Target, an S-protein homolog from Phaseoleae: MRIGKGAMSGIGRSVLLLLWFMLLSTCNALGPETTVTVTNSLEGGPLLFLHCKSKDNDLGVQDLRPNASFSWKFGVNFFATTLFHCSFQWERVIHKFVIYDAERDADFCTRCRWIVKHDGPCLILSERKTNCFDWKPNQ

Starting nanobody binder, numbered sequentially along the chain: QLQLVESGGGLVQAGGSMRLSCAASGFDDNTAFGWHRQAPGKQRELVAKIGLSGTKYDDSVKGRFTISRDNTKNTVYLQMNSLKVEDTAVYYCAATTLTSPGIKDYWGQGTQVTVSS

Computed backbone of the complex, before any changes:
């Protein structure tokens, strides 16, 4: 009653898994993958404590020495609602900034490179263009 | 002065082709462009986008429509092939700039595309 089940089950499952993996691999290779990189470029060289979160992910606190970077990768969701917000703390200062917003950023970078300065974070768009933001006051 | 002016719309038979043009004045090289459409009684929907990171298409037009731009002419194109009656709409050119603190959108006046059976 069970003699053919094990071999047929094993072969059938392996083929289905291979087809599923090939389908997933093809979809993943064609889908968008975004990298955000945050670099500590603070004037004077203080240590930067970086803490980034999305709705579903907490990336933990990162201690960034001068010129050190933290990077992470993610897929932009279908409705372009992916959002990461971060806190940036050095010495007695703490700021908050939305470091990735799919509505703002998805058309401008898939490798989104940010440098953090005293006056605000700057997005490097190209060799000729950097877009700098001010920190929000009283935040 | 920032300005978007669409042209190239009109009447075409189903299965035909048409190219829309959008003259984009005053925008810099770091501007993202798109084509949107609005059929009678429907909400405006994205058709295609072209930005620094590449192109994106609505699923209903993939393989039939191609967005492109020519920065030397400051013009964005939408090449529409294998047109269907369902493609009938007013087509709008849009520009998006990245500013501090976010994005700003600009819209053209629209051009009518009518696909007859």
């Amino acid at each position: 009653m069970r003699i053919g089940k094990g071999a047929m089950s094993g072969i059938g499952r392996s083929v289905l898994l291979l087809l599923w993996f090939m389908l997933l691999s093809t979809c993943n290779a064609l889908g968008p993958e975004t990298t955000v990189t945050v670099t500590n470029s603070l004037e004077g060289g203080p240590l930067l404590f970086l803490h980034c979160k999305s709705k579903d992910n907490d990336l933990g606190v990162q201690d960034l020495r001068p010129n050190a970077s933290f990077s992470w990768k993610f897929g932009v969701n279908f409705f372009a609602t992916t959002l990461f917000h971060c806190s940036f703390q050095w010495e007695r200062v703490i700021h908050k900034f939305v470091i990735y917003d799919a509505e703002r950023d998805a058309d401008f970078c898939t490798r989104c490179r940010w440098i953090v300065k005293h006056d605000g974070p700057c997005l490097i768009l190209s060799e000729r263009k950097t877009n700098c933001f001010d920190w929000k006051p009283n935040q | 002065q920032l300005q978007l002016v669409e042209s190239g719309g009109g009447l075409v038979q189903a299965g035909g082709s048409m190219r829309l043009s959008c003259a984009a004045s005053g925008f810099d090289d770091n501007t993202a462009f798109g084509w949107h459409r609005q059929a009678p009684g429907k909400q405006r929907e994205l058709v295609a986008k072209i930005g620094l990171s590449g192109t994106k298409y609505d699923d209903s037009v993939k393989g039939r429509f191609t967005i492109s731009r020519d920065n030397t002419k400051n013009t964005v194109y939408l090449q529409m092939n294998s047109l269907k009656v369902e493609d009938t709409a007013v087509y709008y050119c849009a520009a998006t700039t990245l500013t501090s603190p976010g994005i700003k959108d600009y819209w053209g006046q629209g051009t009518q595309v009518t696909v007859s059976s």

All structures and binding outcomes here are computed predictions, with no experimental measurements behind them.

## Candidate 1

What consequence do L52F, P101G and I103E have for binding?

Result: Predicted binding becomes weaker. Neither the start nor this CDR2 and CDR3 variant can be placed reliably on the target, so contacts offer no explanation. The start remains the baseline.

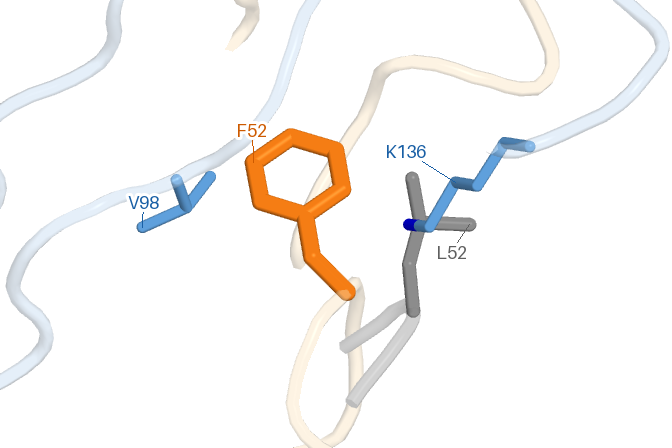
L52F near target Val98 and Lys136, with the old binder overlaid on the new pose (old side chain gray, new orange, target blue). The close-ups each come from a single predicted structure, whose polar contacts are dashed; the description keeps to bonds found in a majority of the models.

## Candidate 2

What happens when the binder carries L52V and T96Y?

Result: Predicted binding improves greatly, making this the baseline. A defined pose emerges: Val52 in CDR2 rests against target Asp107, Phe108 and Cys109, with a backbone-to-backbone hydrogen bond to Asp107. Tyr96 in CDR3 only grazes target Phe108. Compact valine may let the backbones meet, but neither substitution is tested alone.

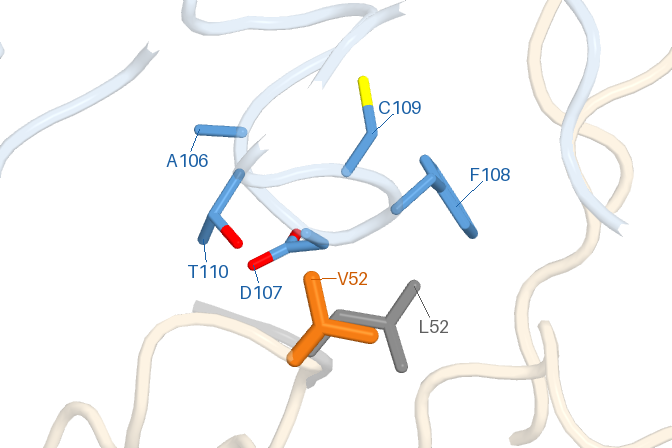
L52V beside target Asp107, Phe108 and Cys109, with the old binder overlaid on the new pose.

## Candidate 3

If we swap in D28W, N30W and I103W, does the binder hold on any differently?

Result: Yes, its predicted hold is far weaker. In the baseline's CDR1, Asp28 forms a salt bridge with target Lys129 and Asn30 touches target Leu125; in CDR3, Ile103 meets target Arg104 and Phe108. The tryptophans remove a charge and add bulk, which may explain why no reliable pose remains.

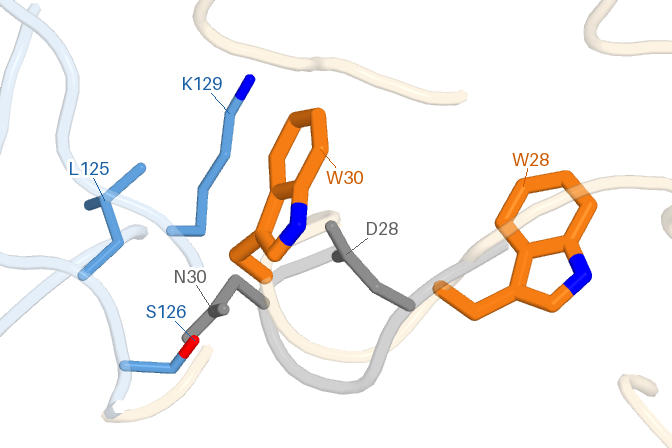
D28W and N30W near target Leu125, Ser126 and Lys129.

## Candidate 4

Are N30D, K49R and I103V together expected to enhance or reduce affinity?

Result: They are expected to reduce it. Binder Asp30 trades contact with target Leu125 for a salt bridge to Lys129. Arg49 in CDR2 keeps the bridge to target Asp107 and reaches Phe78, while binder Val103 retains isoleucine's partners. These reasonable contacts do not explain the decline.

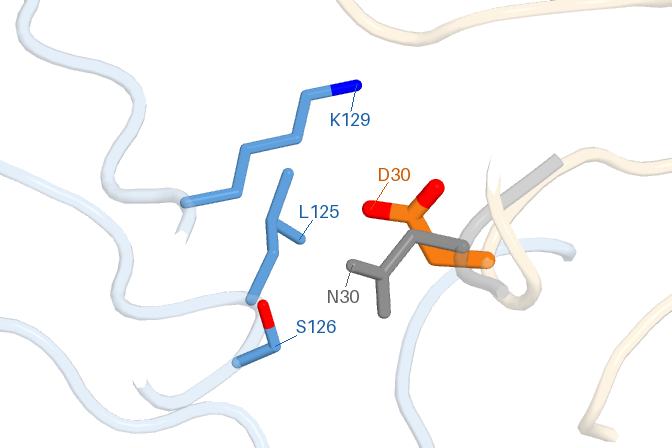
N30D near target Leu125, Ser126 and Lys129.

## Candidate 5

What consequence do T99V and I103T have for binding?

Result: Modelled binding becomes much weaker, and the pose is uncertain. Binder Thr99 only brushes target Asn131 and Phe133, whereas binder Ile103 leans on target Arg104 and Phe108. Smaller, polar threonine may cover that patch poorly, though either substitution could be responsible.

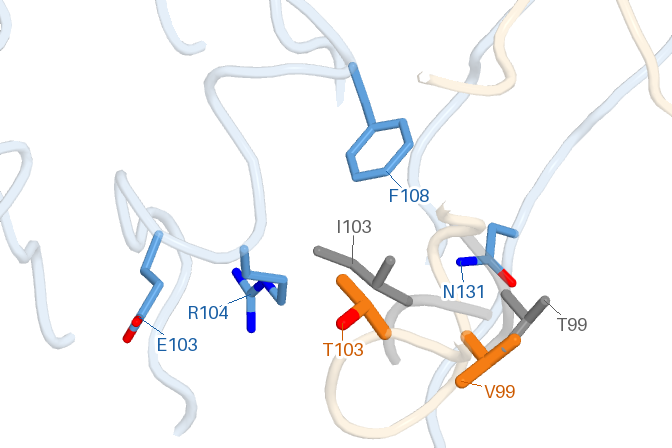
I103T and T99V near target Arg104, Phe108 and Asn131.

## Candidate 6

What happens when the binder carries I103M alone?

Result: Predicted binding deteriorates sharply, leaving no dependable pose. Methionine is hydrophobic like isoleucine but unbranched and more flexible, suggesting that hydrophobicity alone is insufficient beside target Arg104 and Phe108.

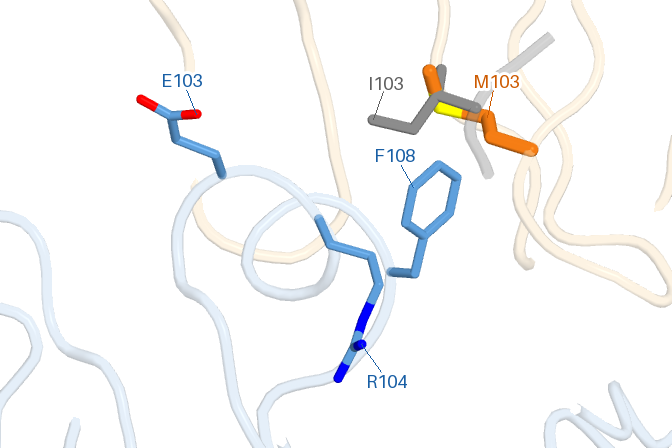
I103M near target Glu103, Arg104 and Phe108.

## Candidate 7

If we swap in L98N, does the binder hold on any differently?

Result: Yes, it is predicted to lose much of its hold. Leu98 in CDR3 nestles against target Arg104 and Phe108, its backbone hydrogen-bonding to Asn131. Asparagine is similar in size but yields no settled pose, probably because its polar amide suits this site poorly.

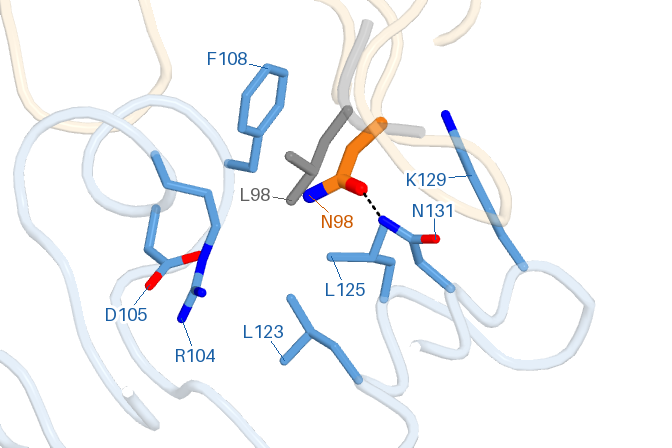
L98N among target Arg104, Phe108, Leu123 and Asn131.

## Candidate 8

Are S53R, T97R and S100F expected to enhance or reduce affinity?

Result: They are expected to reduce it greatly. In the baseline, binder Ser53 and Ser100 hydrogen-bond to the target backbone at Ala106 and Cys132 respectively, and binder Thr97 skims target Phe108 and Lys129. Replacing three small hydroxyl-bearing residues leaves no reliable pose, perhaps through crowding or lost bonds.

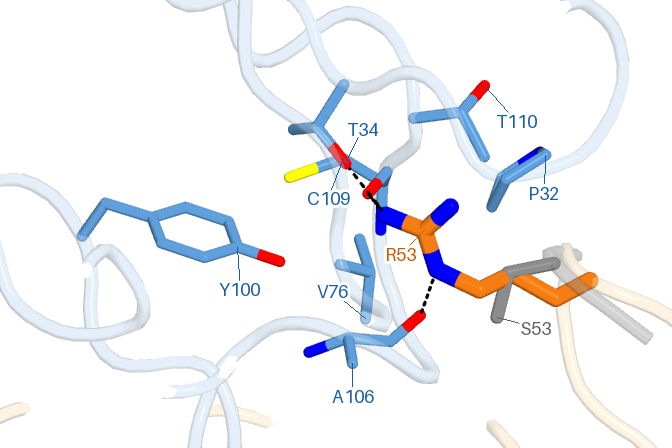
S53R near target Tyr100, Ala106 and Cys109.

## Candidate 9

What consequence do N30D, G51I and I103R have for binding?

Result: Predicted binding becomes stronger, and all three enter the baseline. Binder Arg103 keeps isoleucine's contacts, adding a salt bridge to target Asp107 and a hydrogen bond to the backbone of target Glu103. Its long, positive side chain plausibly suits this acidic patch, though its contribution is not isolated.

Binder Ile51 presses on target Asp107, which glycine hardly reaches, and binder Asp30 exchanges target Leu125 for Ser126 and Lys129. Elsewhere in the binder, Tyr96 settles against target Phe108, while Ala32, Lys49 and Ser53 give up some contact.

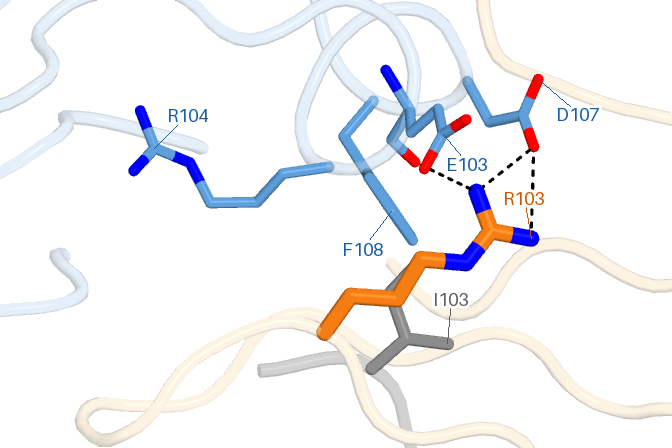
I103R near target Glu103, Arg104, Asp107 and Phe108.

## Candidate 10

What happens when the binder carries T97D, L98F and P101T?

Result: Predicted binding stays about level, so the baseline stands. Binder Asp97 gains a salt bridge to target Lys129, and binder Phe98 extends leucine's contacts to target Asp105, Leu123, Leu125 and Phe133. Binder position 101 stays peripheral, while Ser100 loses a backbone hydrogen bond to target Asn131. More contact does not guarantee a better design.

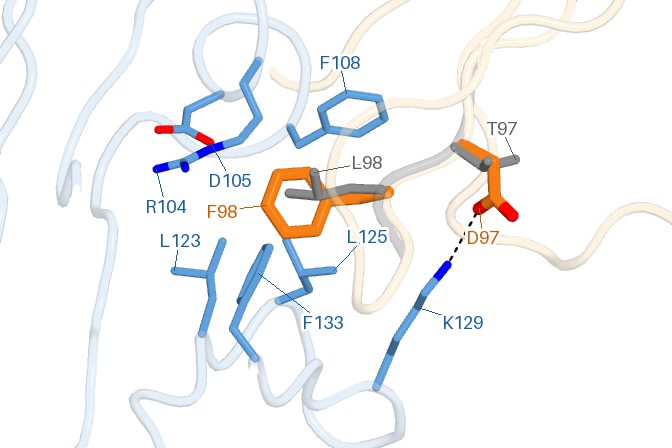
L98F and T97D near target Phe108, Lys129 and Phe133.

## Candidate 11

If we swap in V52M, Y96F and T97L, does the binder hold on any differently?

Result: Yes, its modelled hold weakens. Binder Met52 loses valine's backbone hydrogen bond and its fit against target residues 107 to 109, possibly because it is too long. Binder Phe96 meets target Phe108 more lightly than tyrosine does, and Leu97 remains as marginal as threonine.

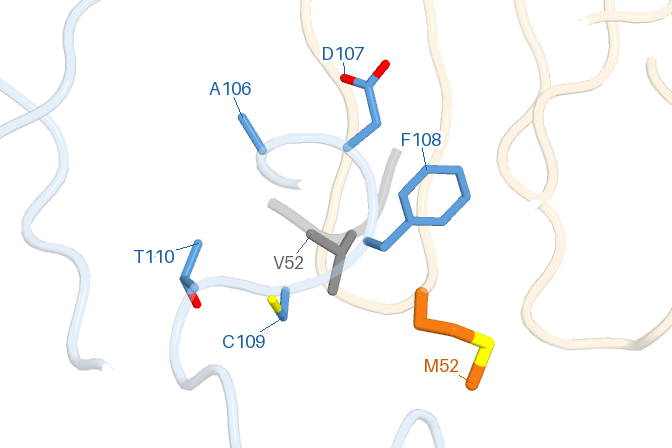
V52M beside target Asp107, Phe108 and Cys109.

## Candidate 12

Are I51S and K56Y expected to enhance or reduce affinity?

Result: They are expected to reduce it. Binder Ser51 gains a hydrogen bond to target Asp107, and position 56 makes no lasting contact either way. However, binder Val52 loses its backbone bond and Tyr96 its contact with target Phe108, which may outweigh the gains nearby.

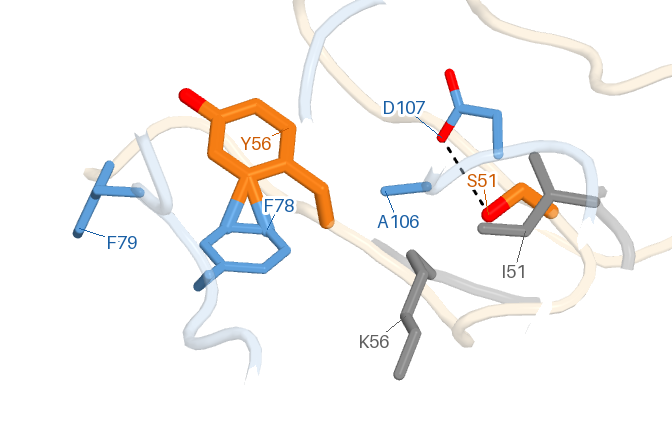
I51S and K56Y with target Phe78, Phe79, Ala106 and Asp107.

## Candidate 13

What consequence do I51R and G102R have for binding?

Result: Computed binding becomes far weaker. Binder Arg51 forms a salt bridge with target Asp107, and binder Arg102, like glycine, scarcely reaches the target. Meanwhile binder Val52 loses its backbone bond and its contacts with target Asp107 and Cys109. The new charge pair apparently cannot make up for this.

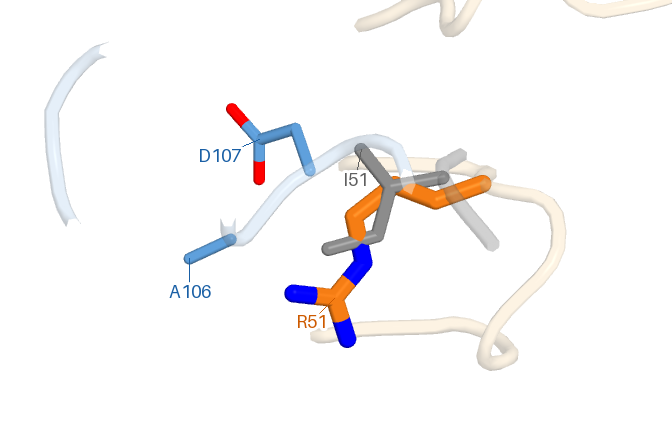
I51R beside target Ala106 and Asp107.

## Candidate 14

What happens when the binder carries T97D and L98Y?

Result: Predicted binding deteriorates severely, with no trustworthy pose. Candidate 10 tolerates Asp97 with Phe98, so tyrosine's hydroxyl may be unwelcome where leucine meets target Arg104 and Phe108. That candidate also carries P101T, making the comparison imperfect.

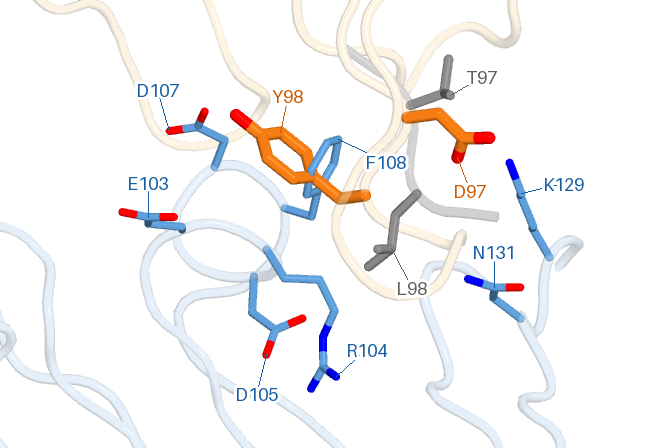
L98Y and T97D overlaid on the earlier pose, near target Arg104, Phe108 and Lys129.

## Candidate 15

If we swap in D30N, does the binder hold on any differently?

Result: Yes, it is predicted to hold on better, and Asn30 returns to the baseline. Both residues hydrogen-bond to target Ser126 and lie against Lys129, so contacts do not explain the preference. Candidate 9 seems to improve despite N30D.

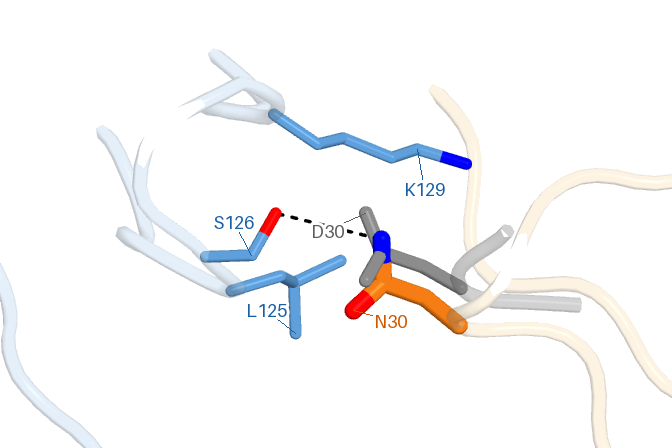
D30N near target Leu125, Ser126 and Lys129.

## Candidate 16

Is K49H expected to enhance or reduce affinity?

Result: It is expected to reduce it sharply, and the pose becomes uncertain. Binder Lys49 forms a salt bridge with target Asp107, which histidine, shorter and mostly uncharged, probably cannot maintain.

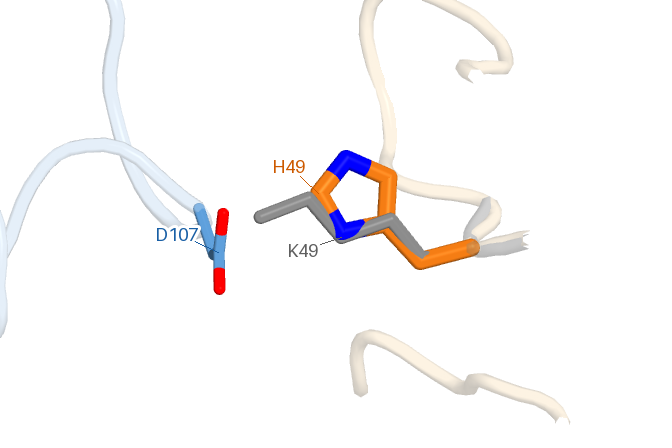
K49H overlaid on the earlier pose, beside target Asp107.

## Candidate 17

What consequence do I51N and S100R have for binding?

Result: Predicted binding becomes stronger, and both join the baseline. Binder Asn51 stays against target Asp107 and adds a hydrogen bond. Binder Arg100 replaces serine's bond to target Cys132 with a salt bridge to Asp134, while its backbone bonds to Asn131. Either polar pairing could account for the gain, which comes although binder Arg103 leaves target Phe108.

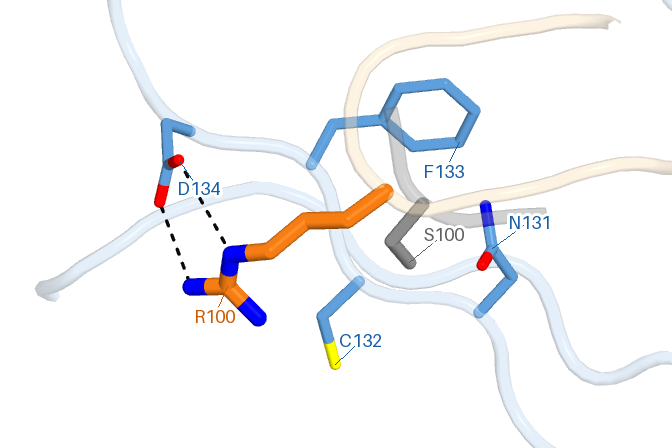
S100R beside target Asn131, Cys132, Phe133 and Asp134.

## Candidate 18

What happens when the binder carries L98W?

Result: Predicted binding deteriorates greatly. Tryptophan keeps leucine's partners and also reaches target Asp105, Trp114, Leu123 and Asn131. Yet binder Asn30, Val52 and Thr99 lose hydrogen bonds, suggesting that the large ring disturbs the fit of all three CDR loops.

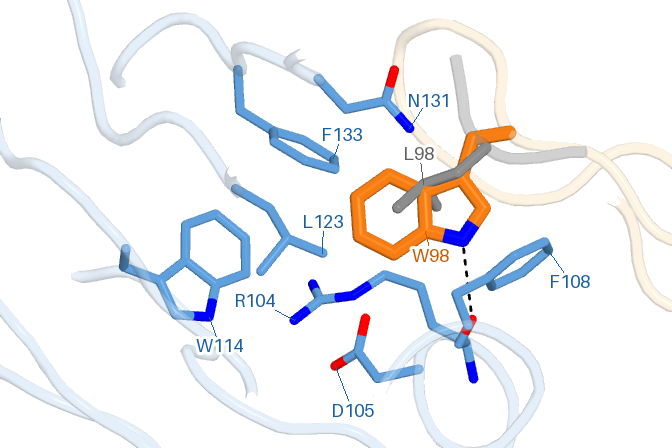
L98W among target Arg104, Phe108, Trp114 and Phe133.

## What the target favors

Candidate 17 is the best overall. It carries G51N, L52V, T96Y, S100R and I103R, and is predicted to bind far better than the start.

Its sequence: QLQLVESGGGLVQAGGSMRLSCAASGFDDNTAFGWHRQAPGKQRELVAKINVSGTKYDDSVKGRFTISRDNTKNTVYLQMNSLKVEDTAVYYCAAYTLTRPGRKDYWGQGTQVTVSS

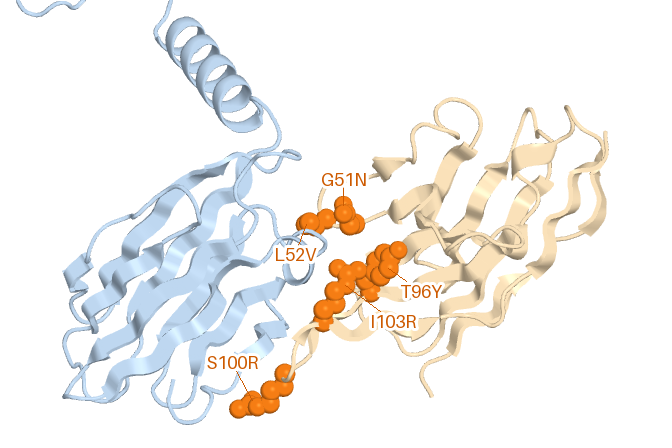
The final complex, with the target pale blue, the binder pale orange and side chains that differ from the start as orange spheres.

The predictions favor surrounding target Asp107 with positive and polar partners: binder Lys49 and Arg103 for salt bridges, Asn51 for a hydrogen bond, and compact Val52 for backbone pairing. Beside target Phe108, they favor binder Tyr96 and a moderately sized hydrophobic residue at 98, with leucine retained and phenylalanine tolerated in one combination.

Around this center, the preferred design pairs binder Asp28 with target Lys129, neutral Asn30 with target Ser126, and Arg100 with target Asp134. Several of these preferences rest on grouped substitutions.

The predictions disfavor histidine at binder position 49, methionine at 103, and polar or oversized side chains at 98. They also disfavor added contacts that come at the cost of the backbone hydrogen bond between binder Val52 and target Asp107.